The target is a glyoxalase/fosfomycin resistance/dioxygenase domain-containing protein.

Target sequence: MDFSFIAGFGPIGTVDSTSHDFWAGALGIPFEEAAPRYFHTEEVAGARAFAIWPLDQAAEATFGTPEWPADRPVPQAWIEFDVASPEAVAPAVEELRAKGLEILVEAHEEPWGQTTSRLQSPEGLLVGVSHTPWMHEPG

Starting binder, a nanobody numbered sequentially along its chain: QLQLVESGGGLVQAGGSLRLSCTASGSIEHMGWFRQGPGKEREFVAVISWKRGGTYYVDSVKGRFTISRDNAKNTLYLQMNSLKSEDTAVYYCAARVGFPNPYEYWGKGTRVTVSS

Backbone model:
């Protein structure tokens, strides 16, 4: 599989005042609170997006419940890699499955035109393989 | 709670144009338009990345519709040209918080009717 870019990167955790004070305060990252406790920016180069992702929201996105499963490593960060087309996501997932990796979220189309999939790395990172169409188009 | 208010719907003849507006009560990561035709499921129309300006359209509207925004006014637009009867629908403004965040916000919709 060939990746076009890093679509997103950031920490996962409890997004309390200490965490927010570090990322937004001490490091001065120019976040917007795009949803309750979800802080996001597209103004930091190196990835299309950088965001502080609450663990309960990450669990909901991965397993459909706000509780991260007790028998899995708790992720401290997320990273999303985009492939060149929506049609390339499902073959990428099958390649990972053929290598013996567990897929947490199967390749699927979302109502907004994204195609997304998810797995967890050996380090415990929440990893996405996706296609986000508006990130491939110039503004 | 983020509030989305659409306007600009109406009756228009085929081949005509309309411009829809959506005013948001706050900052938004992605905004877009969906529509629901008579007896149909709600379907995606267009999306814009609020900061970067990247866009994406459903194939049936490419070249006819243009999504844009005014960041200073927190306002989203949909310019609809060369309208067809199949474009008849209630048009909804929507905001999606965060790839990868699943939260969505919806307006109440504005009606567009394209007559032949």
């Amino acid at each position: 599989m060939d990746f076009s870019f890093i679509a997103g990167f950031g920490p996962i955790g409890t997004v309390d005042s200490t965490s927010h004070d570090f990322w937004a305060g001490a490091l001065g990252i120019p976040f917007e609170e795009a949803a309750p406790r979800y802080f996001h920016t597209e103004e930091v180069a190196g990835a299309r997006a950088f965001a502080i992702w609450p663990l309960d929201q990450a669990a909901e996105a991965t397993f459909g419940t706000p509780e991260w499963p007790a028998d899995r490593p708790v992720p401290q960060a997320w990273i999303e890699f985009d492939v060149a087309s929506p049609e390339a996501v499902a073959p990428a997932v099958e390649e990972l499955r053929a290598k013996g990796l567990e897929i947490l979220v199967e390749a699927h189309e979302e109502p907004w035109g994204q195609t997304t999939s998810r797995l967890q790395s050996p380090e415990g990172l929440l990893v996405g393989v996706s296609h986000t169409p508006w990130m491939h188009e110039p503004g | 709670q983020l509030q989305l208010v659409e306007s600009g719907g109406g009756l228009v003849q085929a081949g005509g144009s309309l411009r829809l507006s959506c005013t948001a009560s706050g900052s938004i990561e992605h905004m877009g338009w969906f529509r629901q035709g008579p007896g149909k499921e709600r379907e995606f129309v267009a999306v814009i990345s609020w900061k970067r300006g990247g866009t994406y359209y459903v194939d049936s509207v490419k070249g006819r519709f243009t999504i844009s925004r005014d960041n200073a006014k927190n306002t989203l637009y949909l310019q609809m040209n060369s309208l067809k009867s199949e474009d008849t629908a209630v048009y909804y403004c929507a905001a999606r918080v965060g790839f990868p965040n699943p939260y969505e916000y919806w307006g109440k919709g504005t009606r567009v009717t394209v007559s032949s």

Every structure and binding outcome here comes from computed predictions, not measurements.

Q: Would editing binder Val97 to Thr likely compromise the hold on the target?

A: Unlikely; the predicted hold stays about the same, so the starting binder remains the parent sequence. Valine rests against target Ala34, Ala35 and Tyr38. Threonine keeps the alanines but leaves the tyrosine, and its similar branched shape may explain why so little changes.

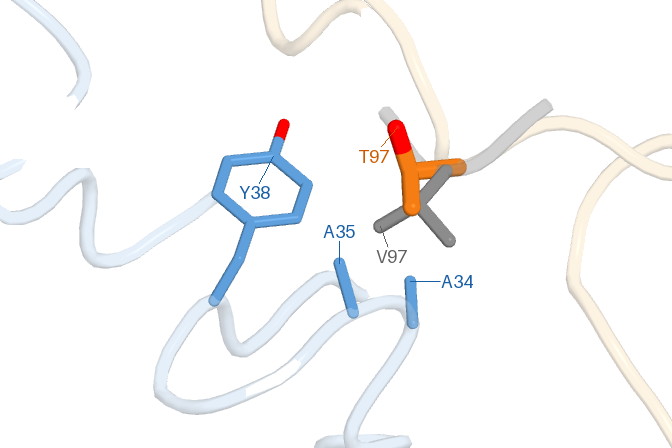
Binder Val97 (gray) to Thr (orange), with target Ala34, Ala35 and Tyr38 in blue. Each close-up shows one of several predicted models, with close polar atoms joined by dashes; the description keeps to bonds found in a majority of the models.

Q: Does editing binder His30 to Leu reduce how well it holds on?

A: No, the modelled hold becomes much firmer. Histidine touches target Trp134 and hydrogen-bonds to it. Leucine gives up that bond but lies against both target Trp112 and Trp134, which suggests that nonpolar contact with both rings is worth more here. This variant becomes the parent sequence.

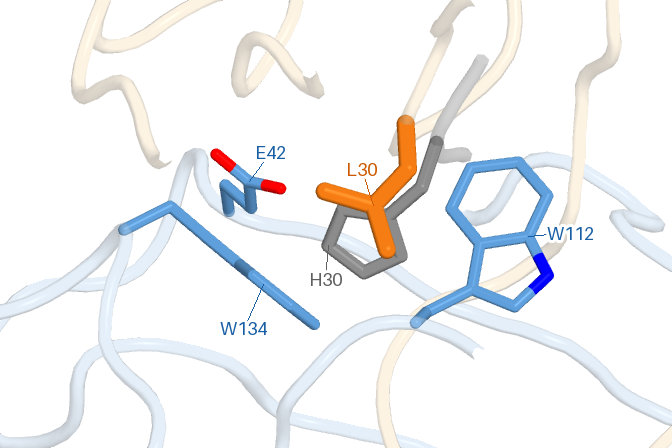
Binder His30 to Leu, with target Glu42, Trp112 and Trp134.

Q: What's the likely effect of editing binder Tyr56 to Thr and Val97 to Trp?

A: A large predicted loss in binding. Thr56 still meets target Pro133 but loses Gly113. Trp97 keeps valine's neighbors and adds a hydrogen bond to the backbone of target Ala34. Either the lost ring at 56 or the added bulk at 97 could be responsible.

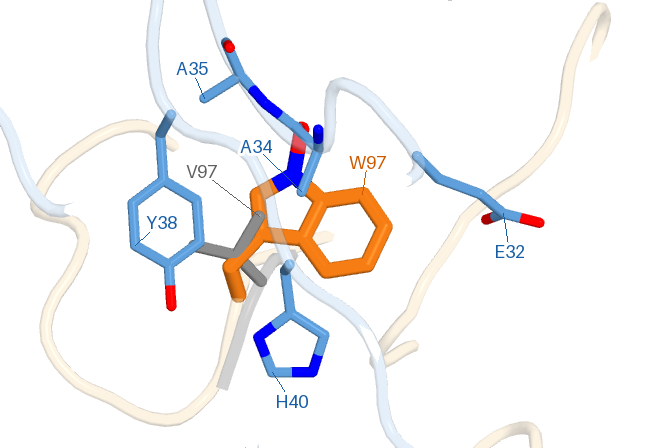
Binder Val97 to Trp, with target Ala34, Ala35 and Tyr38.

Q: Would editing binder Tyr103 to Phe likely compromise the hold?

A: Yes, it is expected to loosen. Both rings sit against target Ala35 and Pro36, so the contacts do not explain the loss. The hydroxyl, their only difference, apparently matters.

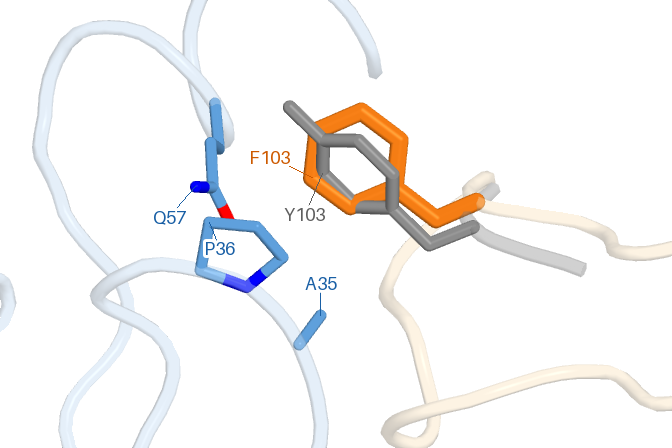
Binder Tyr103 to Phe, with target Ala35, Pro36 and Gln57.

Q: May I ask whether editing binder Asn101 to Glu reduces the hold?

A: Yes, the computed hold is reduced. Asparagine touches target Tyr38 and hydrogen-bonds to Gln57. Glutamate exchanges these for target Trp53 and Ala61, nonpolar neighbors that may suit its charge poorly.

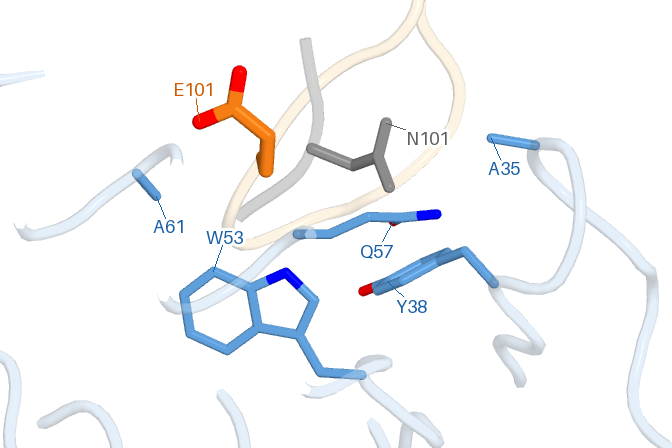
Binder Asn101 to Glu, with target Tyr38, Trp53, Gln57 and Ala61.

Q: What's the likely effect of editing binder Gly54 to Val?

A: A loss in predicted binding. Glycine only grazes target Trp134 and the chain's end, Glu137 to Gly139. Valine makes fuller contact with that tryptophan, yet fares worse. Perhaps this binder loop needs the backbone shapes that glycine adopts most easily.

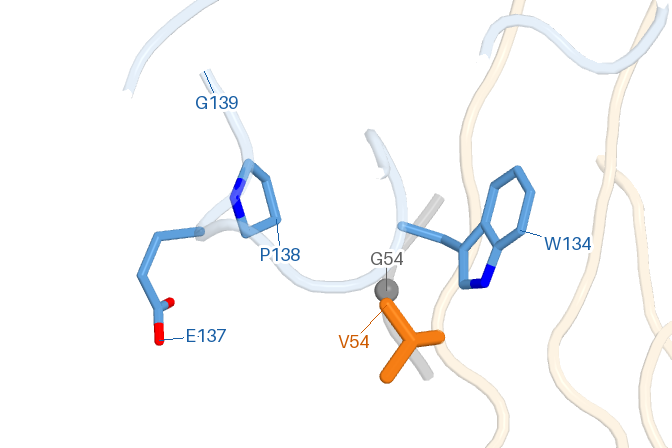
Binder Gly54 to Val, with target Trp134, Glu137, Pro138 and Gly139.

Q: Is editing binder Ala95 to Phe likely to compromise the hold?

A: Yes, the predicted hold suffers badly. Neither side chain does more than brush target Trp112, and binder Tyr103 loses its contact with target Pro36. The ring adds bulk without adding interface, and may disturb the binder's own packing.

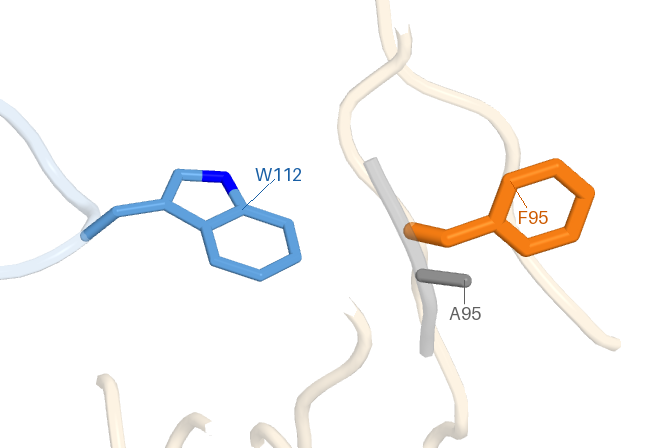
Binder Ala95 to Phe, with target Trp112.

Q: Does editing binder Val47 to Gln and Val97 to Met reduce the hold?

A: Yes, the computed hold falls sharply. In the parent sequence, Val47 touches target Trp112 and Trp134, while Val97 covers target Ala34, Ala35 and Tyr38. The variant cannot be placed reliably on the target, so its contacts are unknown. A polar amide beside the tryptophans is a plausible cost, but the edits cannot be judged separately.

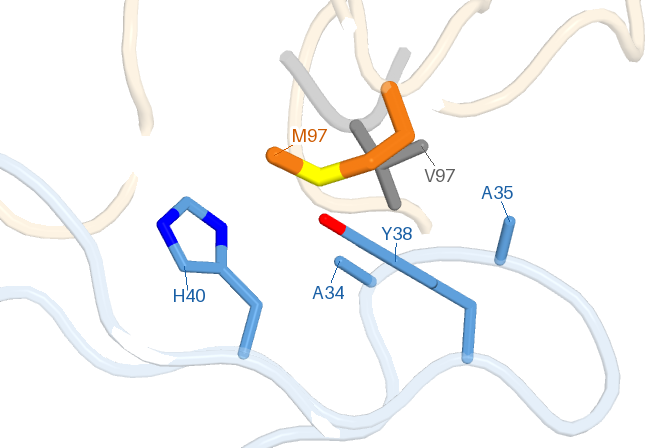
Binder Val97 to Met, with target Ala34, Ala35, Tyr38 and His40.

Q: What's the likely effect of editing binder Arg96 to Phe?

A: A large loss in modelled binding. Phenylalanine meets target Trp112 as arginine does, but binder Val47 and Ala94 lose touch with that ring, and binder Phe99 leaves target Met135. Arginine's flexible chain may let its neighbors settle in a way that a rigid ring does not.

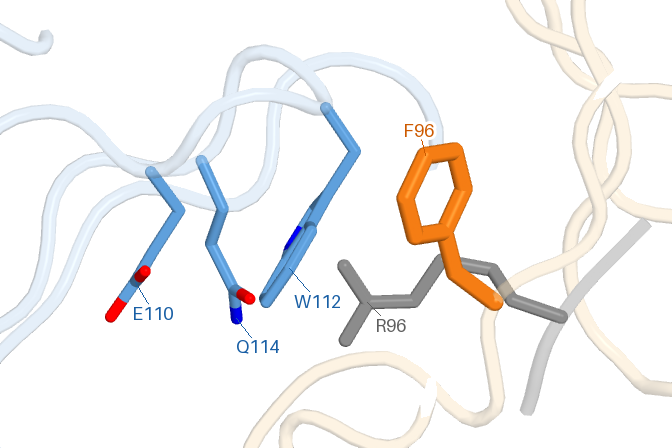
Binder Arg96 to Phe, with target Glu110, Trp112 and Gln114.

Q: Would editing binder Arg96 to Tyr and Pro100 to Tyr likely compromise the hold?

A: Yes, a far weaker hold is predicted. Tyr96 stays against target Trp112, while Tyr100 keeps target Trp78 but trades Tyr38 and Trp53 for Glu80. Hydrogen bonds disappear between binder Phe99 and target Tyr38, and between binder Glu104 and target Trp112. New ones to target Glu42 evidently do not compensate. The ring at 96, the loss of proline's stiffness, or both may be at fault.

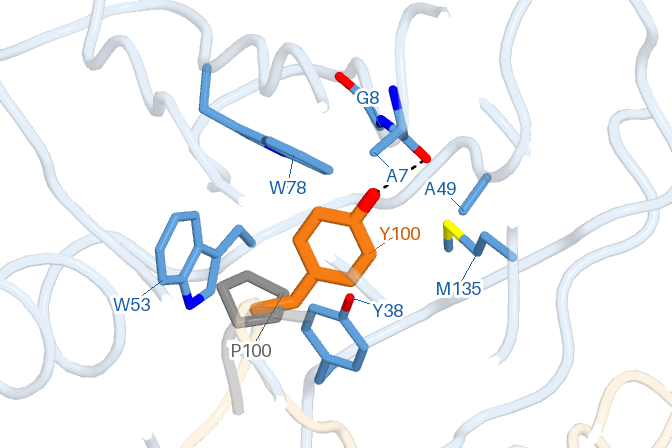
Binder Pro100 to Tyr, with target Tyr38, Trp53 and Trp78.

Q: If I may ask, does editing binder Glu29 to Asp and Asn101 to Gly reduce the hold?

A: Yes, the predicted hold is reduced. The shorter Asp29 still touches target His40 but loses the hydrogen bond to it, and sits near another negative charge, now target Glu32 instead of Glu42. Gly101 gives up the bond to target Gln57 and scarcely reaches Tyr38. Either edit could account for the loss.

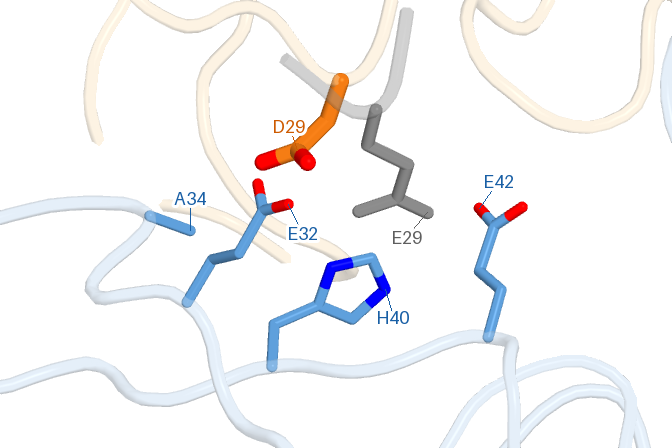
Binder Glu29 to Asp, with target Glu32, His40 and Glu42.

Q: What's the likely effect of editing binder Gly54 to Ser and Asn101 to Gly?

A: A large loss in computed binding. Ser54 only skims target Trp134 and Gly139, and Gly101 again lacks the bond to target Gln57. Binder Tyr103 also parts from target Pro36. Removing a glycine from one loop and adding one to another may unsettle both, though neither edit is tested alone.

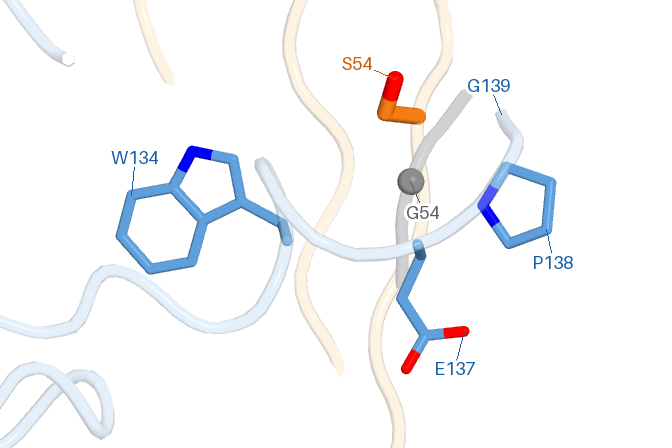
Binder Gly54 to Ser, with target Trp134, Glu137, Pro138 and Gly139.

Q: Would editing binder Leu30 to Met likely compromise the hold?

A: Yes, the modelled hold weakens greatly. Methionine keeps target Trp134 but loses Trp112, the same ring that histidine misses. Being nonpolar seems insufficient here; leucine's branched shape is probably what lets it reach both.

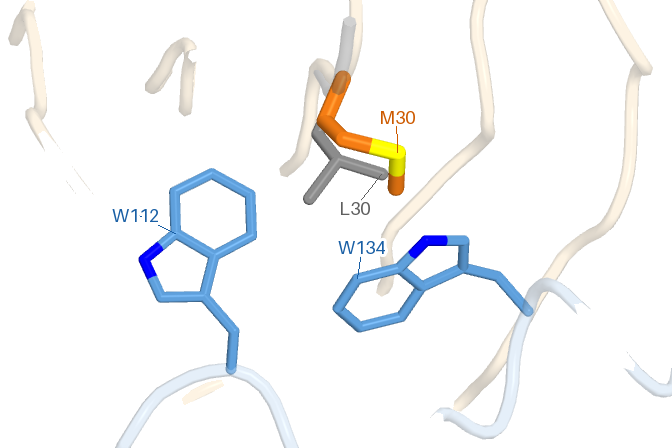
Binder Leu30 to Met, with target Trp112 and Trp134.

Q: Does editing binder Val97 to Thr and Asn101 to Ser reduce how well it holds on?

A: No, the predicted hold becomes firmer. Thr97 touches target Ala34 and Tyr38, while Ser101 loses the hydrogen bond to target Gln57 and only brushes that residue and Ala35. These sparser contacts do not explain the gain. Thr97 alone makes little difference in the starting binder, which hints at serine or the pairing, but that comparison lacks Leu30. Both edits join Leu30 in the parent sequence.

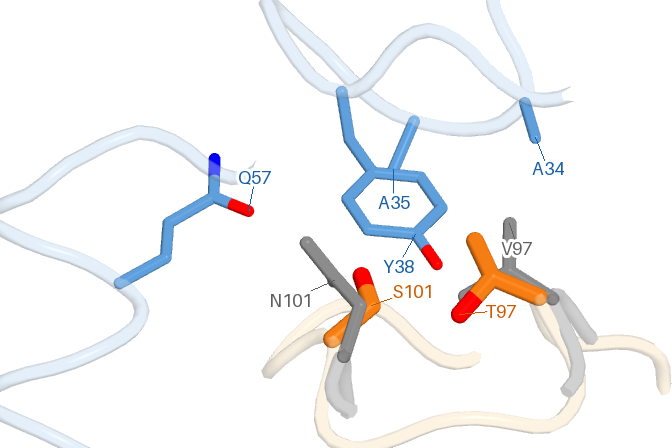
Binder Val97 to Thr and Asn101 to Ser, with target Ala34, Ala35, Tyr38 and Gln57.

Q: What's the likely effect of editing binder Gly32 to Trp?

A: A large loss in predicted binding. Glycine lies just within reach of target Trp112. With tryptophan, the modelled complex is too uncertain to read contacts from. There may simply be no room for so large a side chain.

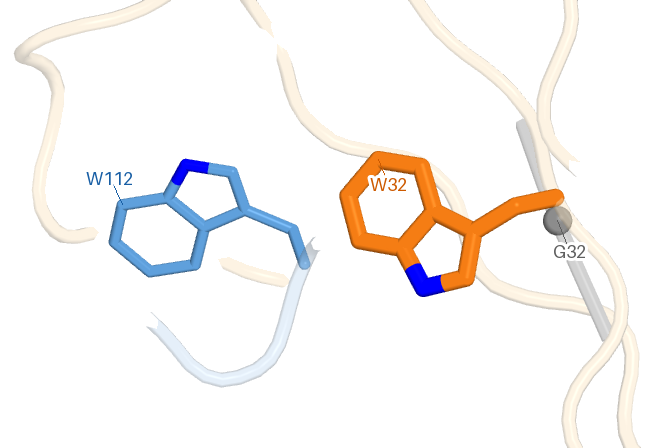
Binder Gly32 to Trp, with target Trp112.

Q: Would editing binder Glu29 to Tyr likely compromise the hold?

A: Unlikely; the hold is expected to tighten. Glutamate touches target His40 but lies near the like charge of Glu42. Tyrosine rests against both and reaches target Trp134, with which it also forms a hydrogen bond. Binder Ser49 and Phe99 gain contact with that tryptophan too. Less repulsion and fuller packing probably outweigh the hydrogen bonds lost elsewhere, to target Arg48 and Gln114. The edit is kept.

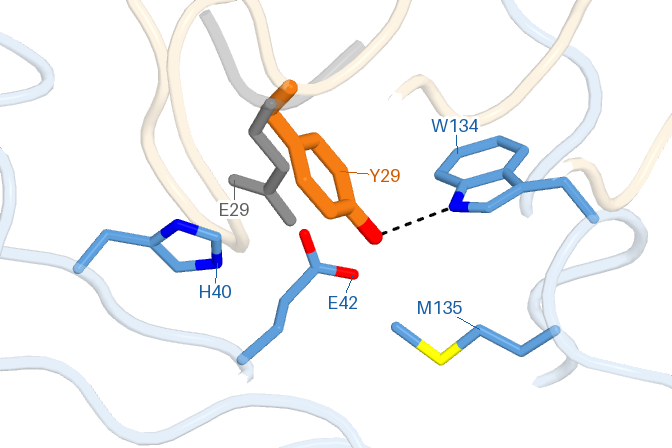
Binder Glu29 to Tyr, with target His40, Glu42, Trp134 and Met135.

The best variant overall carries Glu29 to Tyr, His30 to Leu, Val97 to Thr and Asn101 to Ser. Its interface is confidently modelled, and it is predicted to bind far better than the starting binder.

Final sequence: QLQLVESGGGLVQAGGSLRLSCTASGSIYLMGWFRQGPGKEREFVAVISWKRGGTYYVDSVKGRFTISRDNAKNTLYLQMNSLKSEDTAVYYCAARTGFPSPYEYWGKGTRVTVSS

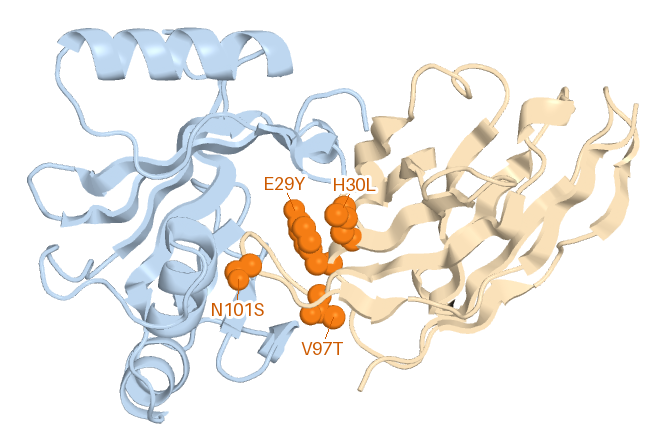
The whole final complex, with the target pale blue, the binder pale orange and the side chains that differ from the start as orange spheres.

The predictions favor a binder that fits closely around target Trp112 and Trp134. Binder Leu30 and Val47 touch both rings with branched, nonpolar side chains. Binder Phe34, Phe44, Ala94 and Arg96 gather around target Trp112, and binder Glu104 hydrogen-bonds to it. Beside target Glu42, a neutral tyrosine is preferred to an acid at binder position 29, while binder Lys51 and Arg52 pair their positive charges with target Glu43 and Glu42.

Along the binder's long loop, Phe99 and Pro100 lie against a patch that includes target Tyr38, Trp53 and Trp78. Here the predictions favor small polar residues paired at binder positions 97 and 101, and tyrosine over phenylalanine at 103. They disfavor added bulk at binder Gly32, Gly54 and Ala95, an aromatic ring at 96, and side chains at 30 that reach only one of the target's tryptophan pair.